Side-chain replacements in an antibody Fv against a winged helix-turn-helix protein

The surface covered by the antibody consisted of two helical segments, the loop between them, and neighboring strands running toward the C-terminus. It mixed acidic side chains with hydrophobic patches and accessible backbone, and belonged to a winged helix-turn-helix domain-containing protein from Bacteroidales. All structures and binding outcomes described here came from computation, and none was measured experimentally.

The target sequence was: MDFRTERIRYKYMRNVIYLFKIKKMIEKIGTNAGKVWTLLDEAGTQNVKDLKKSSKLTDKDLYAALGWLAREGKVALVEDGKELFVSLI

The starting Fv was: VH: EVQLVESGGDLVKPGGSLKLSCAASGFTFKKYDMSWVRQTPDKRLEWVATIYGGGGSTYYPDTVKGRFTISRDNAKNTLYLQMSSLKSEDTAMYYCTRLEYDPRQGHSGMDYWGQGTSVTVSS VL: NIMMTQSPSSLAVSAGEKVTMNCKSSQSLLLDQVGKNFLAWYQQKPGQSPKLLIYWASTRESGVPDRFTGSGSGTDFTLTISSVQTEDLAVYYCHQDRLFSQLTFGGGTKLEIK

Co-folded model of the target and the binder:
Amino acid sequence: MDFRTERIRYKYMRNVIYLFKIKKMIEKIGTNAGKVWTLLDEAGTQNVKDLKKSSKLTDKDLYAALGWLAREGKVALVEDGKELFVSLI
Amino acid sequence: EVQLVESGGDLVKPGGSLKLSCAASGFTFKKYDMSWVRQTPDKRLEWVATIYGGGGSTYYPDTVKGRFTISRDNAKNTLYLQMSSLKSEDTAMYYCTRLEYDPRQGHSGMDYWGQGTSVTVSS
Amino acid sequence: NIMMTQSPSSLAVSAGEKVTMNCKSSQSLLLDQVGKNFLAWYQQKPGQSPKLLIYWASTRESGVPDRFTGSGSGTDFTLTISSVQTEDLAVYYCHQDRLFSQLTFGGGTKLEIK
Repeated sequence: MDFRTERIRYKYMRNVIYLFKIKKMIEKIGTNAGKVWTLLDEAGTQNVKDLKKSSKLTDKDLYAALGWLAREGKVALVEDGKELFVSLI
Repeated sequence: EVQLVESGGDLVKPGGSLKLSCAASGFTFKKYDMSWVRQTPDKRLEWVATIYGGGGSTYYPDTVKGRFTISRDNAKNTLYLQMSSLKSEDTAMYYCTRLEYDPRQGHSGMDYWGQGTSVTVSS
Repeated sequence: NIMMTQSPSSLAVSAGEKVTMNCKSSQSLLLDQVGKNFLAWYQQKPGQSPKLLIYWASTRESGVPDRFTGSGSGTDFTLTISSVQTEDLAVYYCHQDRLFSQLTFGGGTKLEIK
């Protein structure tokens, strides 16, 4: 087997693994967005502190999910002093 | 049919304590935010406390913060206001109100009010 | 905190006349993400609890007569009664719930019928 052929195969495998990792990260954000949406639908408007507790998400994962929902036009994000409130729209 | 019925209003001395109740019926109580609003003898309305249905966070104006505690028992469909360190300025009619901050419902504001319960703080 | 100022504090009109009363907030009540002003009007008749008339500045609550019209946006709001009836004797309050941790009522406008 030619040295250049093995090198091309290695680059292809690395790119496939990288794209799979990105796809899984996007799927995780979308799944978390669905969970957050459901919590807001069931319990109504919440501040982010309460929403973090009920969702059991890290800050990073919660804000990524809220960003997803905001991009979809599904939530209003309202600052109120030191707090952030989230309402479905 | 939505109903809110307050009780527990009384005459108390300054520094005293009192617990108000509001029995709710005709709606899914746990899904709504609830507030207490008082009307002083000069007919002014003053917001006293809010408890959110989602997560149960509570909020108060500075005038009562640290003295009043709003709470709810979703199993009993009951809203409470525990008042302590009462002052003459707390003399008012206390109303239980329902509110919802969900724009999807096509509704806003305090859409239901109880009949009120009277609190007098006097020597 | 959002301060709410109502004017006039009282007025008297004859039945059938048009009434206008004003409410001003110290900050905008418009939530751009929803496109609504979080301003409500309440009517309190003698001996009764307050009753919601108008929410989102201009949307009538179910069962409220057409003669009641809410208008305005941002910081300046108006309640108009196009032809006052004797049963409209009440105090009218404006209210903001634009802030989720703080709610504020105006001082009220007392309407009397001559």

Heavy- and light-chain residues carry the prefixes H: and L:, and target residues have none. Numbering is sequential along each chain, not by an antibody scheme.

In the starting model, CDR-H2 lay against Ala43, Asn47, Asp50, Glu83 and Phe85, while CDR-H3 reached Asp41 and the C-terminal Leu88 and Ile89. The light chain mainly covered the strand from Ala76 to Asp80. Each candidate was made from, and compared with, the best design so far, termed the incumbent.

The first candidate carried L:Phe100Pro in CDR-L3, where phenylalanine rested against Thr45, Val78 and Phe85 and hydrogen-bonded to Asp80 through its backbone. Predicted binding was essentially unchanged, and the starting design was retained. Proline, lacking an amide hydrogen, lost the bond but touched Val78, Asp80 and Phe85, while L:Val34 gained contact with Ile89. This packing may have offset the loss.

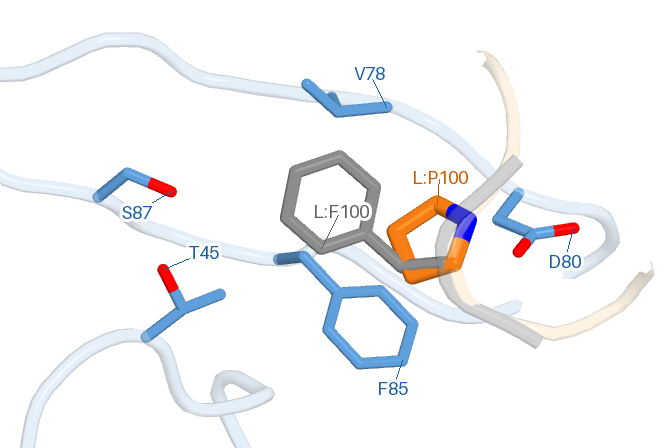
L:Phe100Pro near Val78, Asp80 and Phe85, with the old side chain gray, the new one orange and target residues blue. Here and below, any dashes link polar atoms that lie close in one sampled model; the text goes by what most predictions agree on, which may be fewer bonds.

H:Pro103Lys altered a CDR-H3 residue that lay against Ile89. The candidate was level with the incumbent by the score and was not adopted. Lysine instead met Asp41 and hydrogen-bonded to its backbone, and H:Tyr101 gained contacts with Gly44 and Thr45. A hydrophobic contact had apparently been traded for others of similar worth.

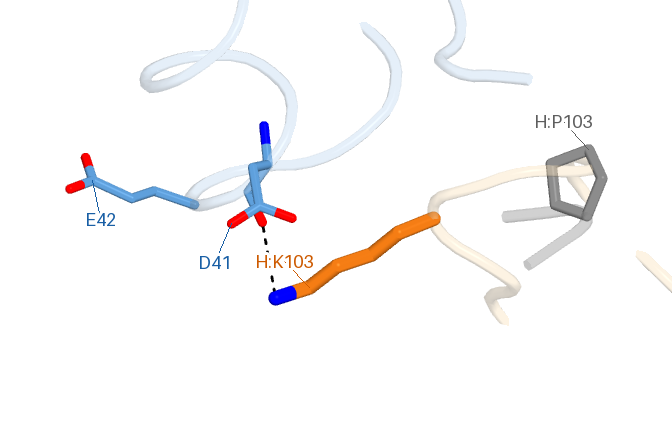
H:Pro103Lys near Asp41 and Glu42, with the old binder laid onto the new pose.

H:Asp33Pro/H:Gln105Asn changed residues in CDR-H1 and CDR-H3 that had no persistent contact with the target. The pair outperformed in silico and became the incumbent. Neither new residue engaged the target steadily, and the backbone bond between H:Gly54 and Ala43 disappeared, so contacts did not explain the gain. Loop stiffening or removal of a negative charge facing an acidic surface might have contributed.

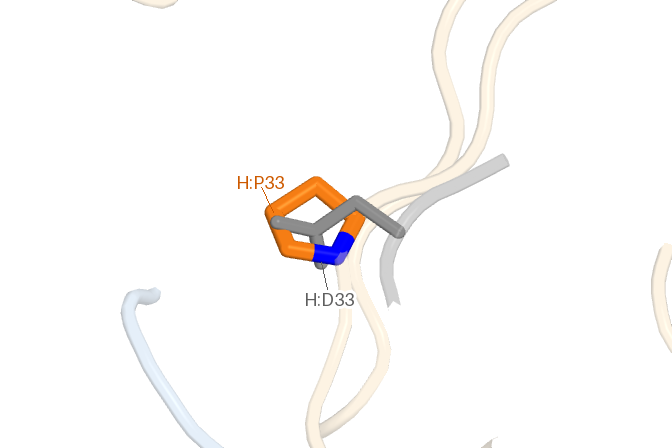
H:Asp33Pro, with no target residue close enough to be drawn.

In H:Lys31His/L:Arg98Ile, the lysine had hydrogen-bonded to the Asp41 backbone and leaned on Glu42, whereas the arginine only grazed Val78. This candidate was strongly disfavored by the calculation and discarded. It could not be placed reliably on the target. Losing two positive charges opposite an acidic surface was a plausible cause, although the replacements were not tested separately.

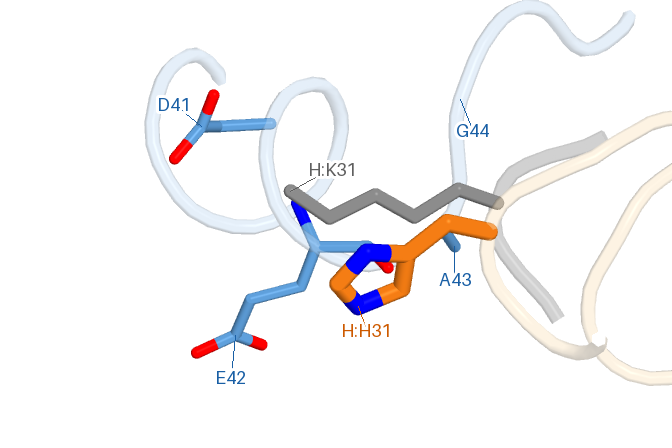
H:Lys31His near Asp41 and Glu42, with the variant laid onto the earlier design's pose.

H:Tyr59Asn/H:Asp102His replaced a tyrosine that hydrogen-bonded to Asn47 and Glu83 and lay against Glu83 and Phe85, together with an aspartate at the fringe of Ser87 and Leu88. The result was a far poorer predicted binder and was rejected. Its binding mode was uncertain. Asparagine probably could not match the reach and aromatic surface of tyrosine, but the histidine may also have done harm.

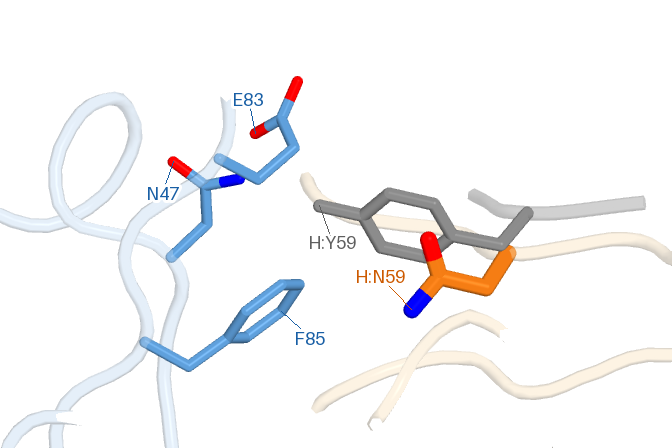
H:Tyr59Asn near Asn47, Glu83 and Phe85.

H:Ser57Asn concerned a CDR-H2 serine that bonded to Asn47 and Asp50 through its side chain and to Asp50 through its backbone. The candidate was far inferior by the score and was dropped. Again no dependable complex emerged. Since asparagine also forms hydrogen bonds, the site seemed to require the particular size and geometry of serine.

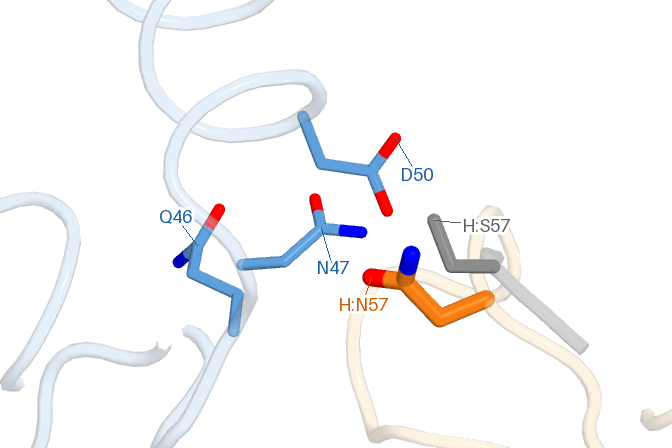
H:Ser57Asn near Gln46, Asn47 and Asp50.

H:Tyr52Leu/H:Gly106Asn exchanged a CDR-H2 tyrosine lying on Thr45 and Phe85 and a CDR-H3 glycine without stable target contact. This candidate was predicted to bind more tightly and took over as incumbent. Leucine kept Phe85 and met Gln46 in place of Thr45, although L:Phe100 lost Val78 and L:Ser101 lost its contact with Phe85. A smaller hydrophobic side chain may have fitted better, but an indirect effect of the asparagine, which made no steady contact, could not be excluded.

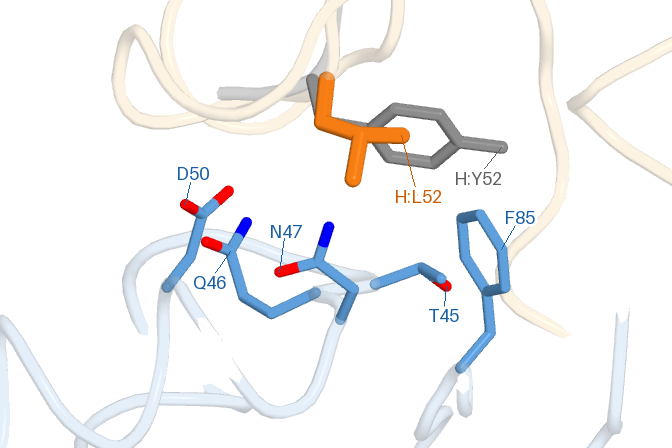
H:Tyr52Leu near Thr45, Gln46 and Phe85.

H:Leu52Val/H:Ser57Ala shortened the leucine touching Gln46 and Phe85 and removed the hydroxyl bonded to Asn47 and Asp50. The candidate underperformed in silico and was set aside. Valine made no lasting contact, alanine merely brushed Asp50, H:Tyr59 lost its hydrogen bonds and H:Lys31 left Glu42. Together, the truncations appeared to loosen the surrounding interface.

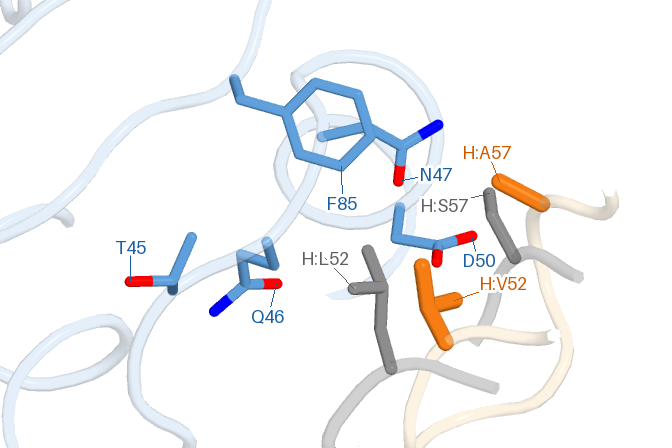
H:Leu52Val/H:Ser57Ala near Gln46, Asn47, Asp50 and Phe85.

H:Leu52Asn/L:Phe100Tyr made the same leucine polar and added a hydroxyl to the phenylalanine contacting Thr45, Phe85 and Asp80. It was predicted to bind much more weakly and was not kept. Tyrosine preserved the old contacts, whereas asparagine abandoned Gln46 and Phe85 to bond with Asp50. H:Ser57 lost its backbone bond to that aspartate, and CDR-H3 lost contacts with Thr45 and Ile89. These shifts suggested, without proving, that the asparagine was the more disruptive change.

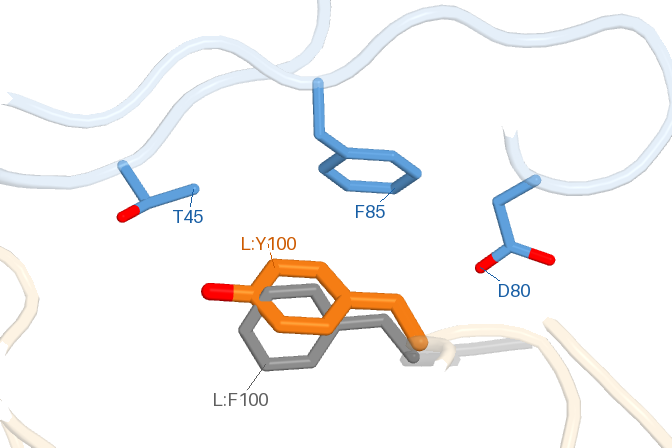
L:Phe100Tyr near Thr45, Asp80 and Phe85.

H:Leu52Gly/L:Val34Leu removed the side chain against Gln46 and Phe85 and enlarged a CDR-L1 valine that skimmed Ala76 and Ile89. The calculation disfavored it, and the incumbent stood. The new leucine rested on Ile89 and CDR-H3 gained contacts with Thr45 and Ser87, but glycine held no steady contact, H:Tyr59 lost Glu83 and H:Lys31 lost Glu42. The space left at H:52 probably cost more than was gained.

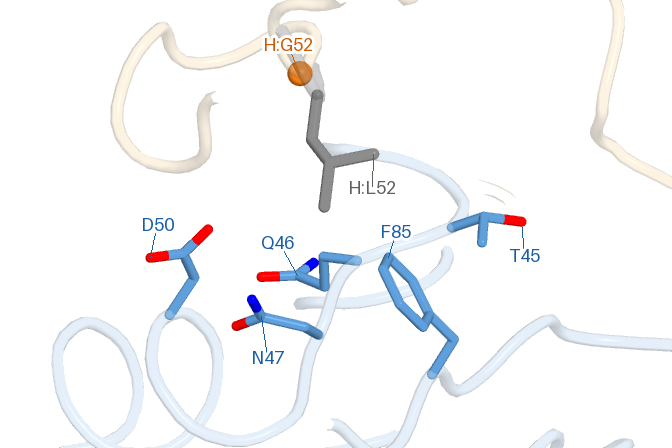
H:Leu52Gly near Thr45, Gln46 and Phe85.

H:Gly55Val introduced a side chain at a CDR-H2 position with no consistent target contact. This candidate was superior by the score and became the incumbent. Valine settled against Asp50 and Lys53 on the target helix. Although charged at their tips, these residues offer methylene groups for packing, and covering them likely extended the interface without disturbing its hydrogen bonds.

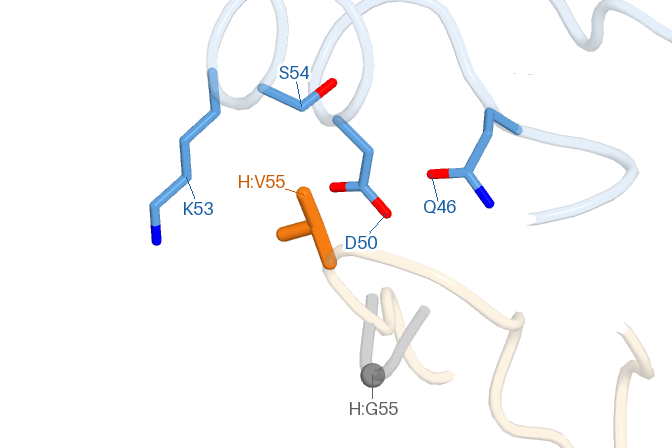
H:Gly55Val near Asp50, Lys53 and Ser54, with the old binder laid onto the new pose.

H:Gly53Tyr/L:Leu31Phe placed aromatic rings at a glycine whose backbone bonded to Gln46 and a leucine that touched Val78. The candidate underperformed severely in silico and was rejected. Tyrosine met Ala43 and Gly44, and phenylalanine spread across Ala76, Leu77 and Val78. However, the bond to Gln46 vanished, as did the contacts of H:Lys31 with Asp41, H:Leu52 with Gln46 and H:Val55 with Lys53. Added bulk may have pushed the heavy-chain loops out of position.

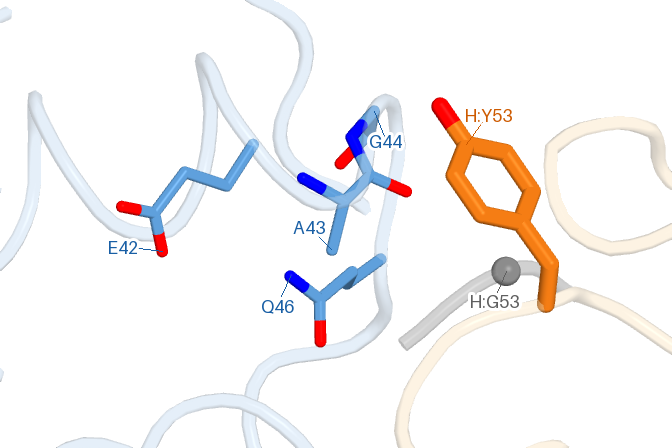
H:Gly53Tyr near Ala43, Gly44 and Gln46.

H:Val55Tyr/L:Leu99Tyr enlarged the valine on Asp50 and Lys53 and a CDR-L3 leucine on Asp80. It proved a poorer predicted binder and was not carried forward. Each tyrosine kept its predecessor's partners, while H:Pro103 gained Ser87 and L:Phe100 lost Thr45. The larger rings thus found no additional partners, but the contacts offered no clear cause for the decline.

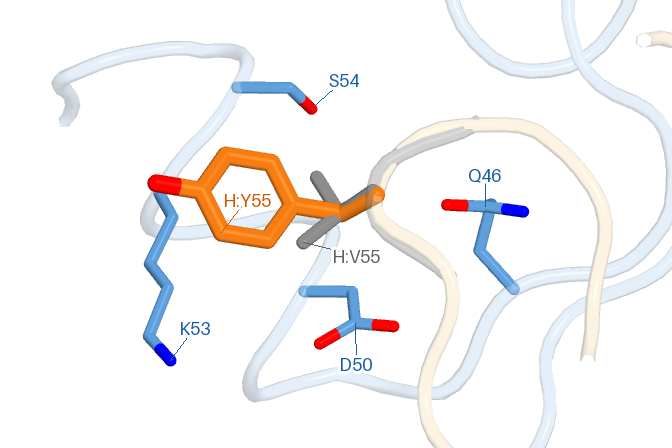
H:Val55Tyr near Asp50, Lys53 and Ser54.

H:Lys31Arg/H:Tyr101Lys replaced the lysine at Asp41 and Glu42 and a CDR-H3 tyrosine resting on Thr45. The calculation scarcely distinguished the candidate from the incumbent, which remained. Arginine reproduced the old contacts, consistent with either long cationic side chain suiting this acidic helix end. The new lysine only grazed Thr45 and H:Leu52 lost its packing, losses perhaps balanced by the added charge or by H:Pro103 meeting Ser87.

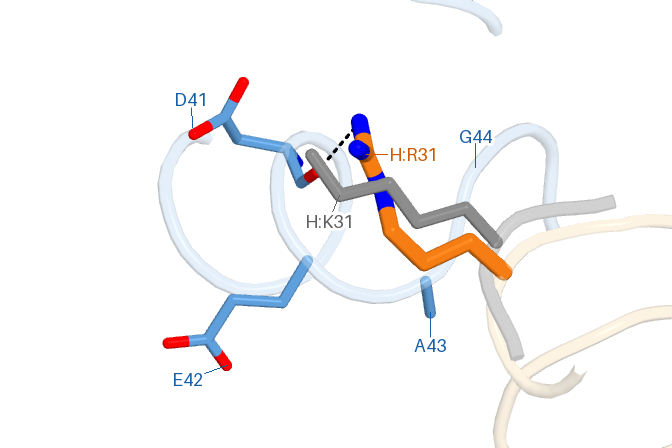
H:Lys31Arg near Asp41 and Glu42.

L:Ser101Leu altered a CDR-L3 serine that hydrogen-bonded to Asp80 through both side chain and backbone. The candidate was inferior by the score and was discarded. Leucine retained the backbone bond and lay against Asp80, Glu83 and Phe85. This wider contact apparently did not repay the loss of a hydroxyl partner for the carboxylate.

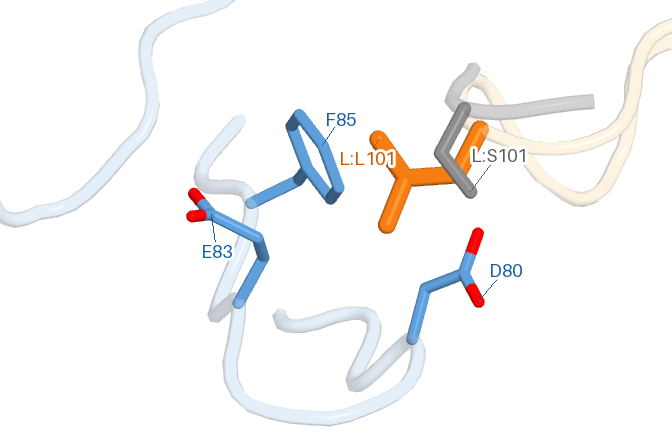
L:Ser101Leu near Asp80, Glu83 and Phe85.

H:Leu52Trp put the largest aromatic side chain in place of the leucine on Gln46 and Phe85. The calculation disfavored it heavily, leaving the incumbent in place. Like the original tyrosine, tryptophan touched Thr45 and Phe85 rather than Gln46. H:Tyr101 lost Thr45, though H:Pro103 gained Ser87 and L:Phe100 regained Val78. The indole was probably too bulky for this site.

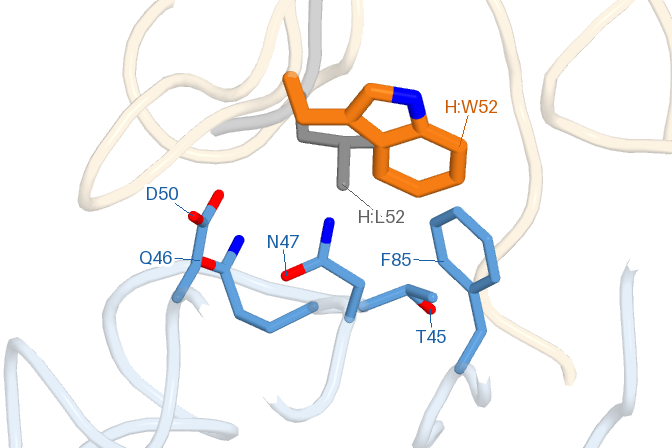
H:Leu52Trp near Thr45, Gln46 and Phe85.

H:Leu52Ile/L:Ser101Asn exchanged that leucine for its isomer and the serine bonded to Asp80 for an amide. This candidate was predicted to bind more weakly and was dropped. Isoleucine lost Phe85 and only skirted Thr45, Gln46, Asn47 and Asp50. Asparagine kept a side-chain bond to Asp80 and touched Phe85, but neither it nor L:Phe100 retained a backbone bond to Asp80. Altered shape at either position could have been responsible.

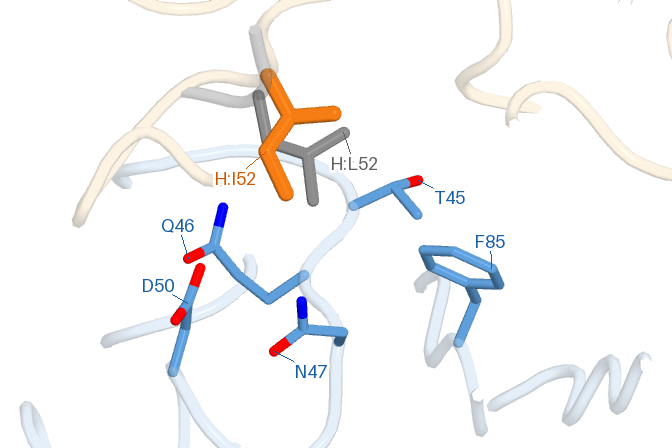
H:Leu52Ile near Thr45, Gln46, Asn47, Asp50 and Phe85.

H:Pro103Val/H:Arg104His changed the proline on Ile89 and an arginine that formed a salt bridge with Asp41 and lay against Leu88 and Ile89. The candidate was a better predicted binder and became the incumbent. The salt bridge was lost, but both new residues kept the hydrophobic contacts and formed backbone-to-backbone hydrogen bonds with Leu88. H:Asp102 also bonded to Thr45, and L:Val34 met Ile89. The pair seemingly let CDR-H3 align with the terminal strand. Removing proline frees a backbone amide, but lysine at H:103 had not produced this pairing, so that alone was an insufficient explanation.

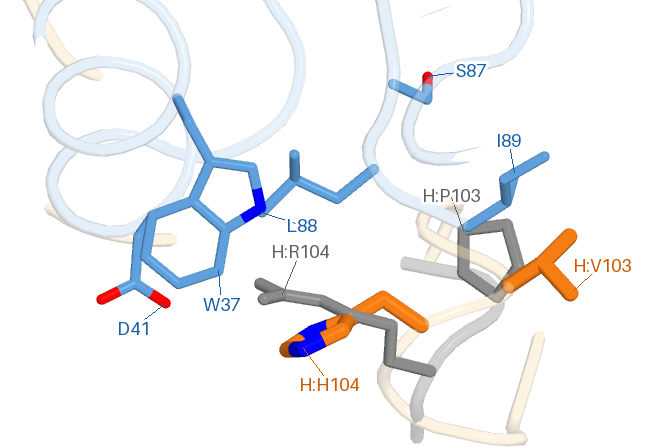
H:Pro103Val/H:Arg104His near Asp41, Leu88 and Ile89.

This candidate was the best design overall, far superior to the start by the score and with a confidently modelled interface. It carried H:Asp33Pro/H:Tyr52Leu/H:Gly55Val/H:Pro103Val/H:Arg104His/H:Gln105Asn/H:Gly106Asn and an unchanged light chain.

Its sequence was: VH: EVQLVESGGDLVKPGGSLKLSCAASGFTFKKYPMSWVRQTPDKRLEWVATILGGVGSTYYPDTVKGRFTISRDNAKNTLYLQMSSLKSEDTAMYYCTRLEYDVHNNHSGMDYWGQGTSVTVSS VL: NIMMTQSPSSLAVSAGEKVTMNCKSSQSLLLDQVGKNFLAWYQQKPGQSPKLLIYWASTRESGVPDRFTGSGSGTDFTLTISSVQTEDLAVYYCHQDRLFSQLTFGGGTKLEIK

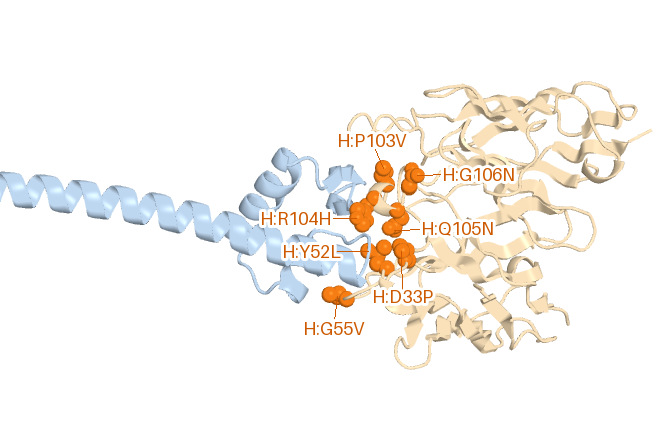
The whole final complex, with the target pale blue, the binder pale orange and side chains differing from the start as orange spheres.

Taken together, the predictions favored a closely fitted CDR-H2 along the surface from Gln46 to Lys53. This comprised leucine at H:52 against Gln46, glycine at H:53 bonding to that residue, a compact hydrophobic valine at H:55 over Asp50 and Lys53, serine at H:57 for Asn47 and Asp50, and tyrosine at H:59 spanning Asn47, Glu83 and Phe85. On either side, they favored lysine or arginine at H:31 near Asp41, a valine and histidine pair at H:103 and H:104 bonding to the Leu88 backbone and covering Ile89, and serine at L:101 for Asp80. The light chain also supplied hydrophobic cover for Val78 and Phe85, where L:100 tolerated proline, and a bond from L:Gln33 to the Leu77 backbone.

The clearest things to avoid, each shown by a single replacement, were tryptophan at H:52, asparagine at H:57 and leucine at L:101. Paired replacements argued less firmly against small, polar or beta-branched residues at H:52, aromatic bulk at H:53 and H:55, a shorter side chain at H:59, and loss of positive charge at H:31. On this surface, the calculations favored modest side chains that added packing while preserving the surrounding hydrogen bonds.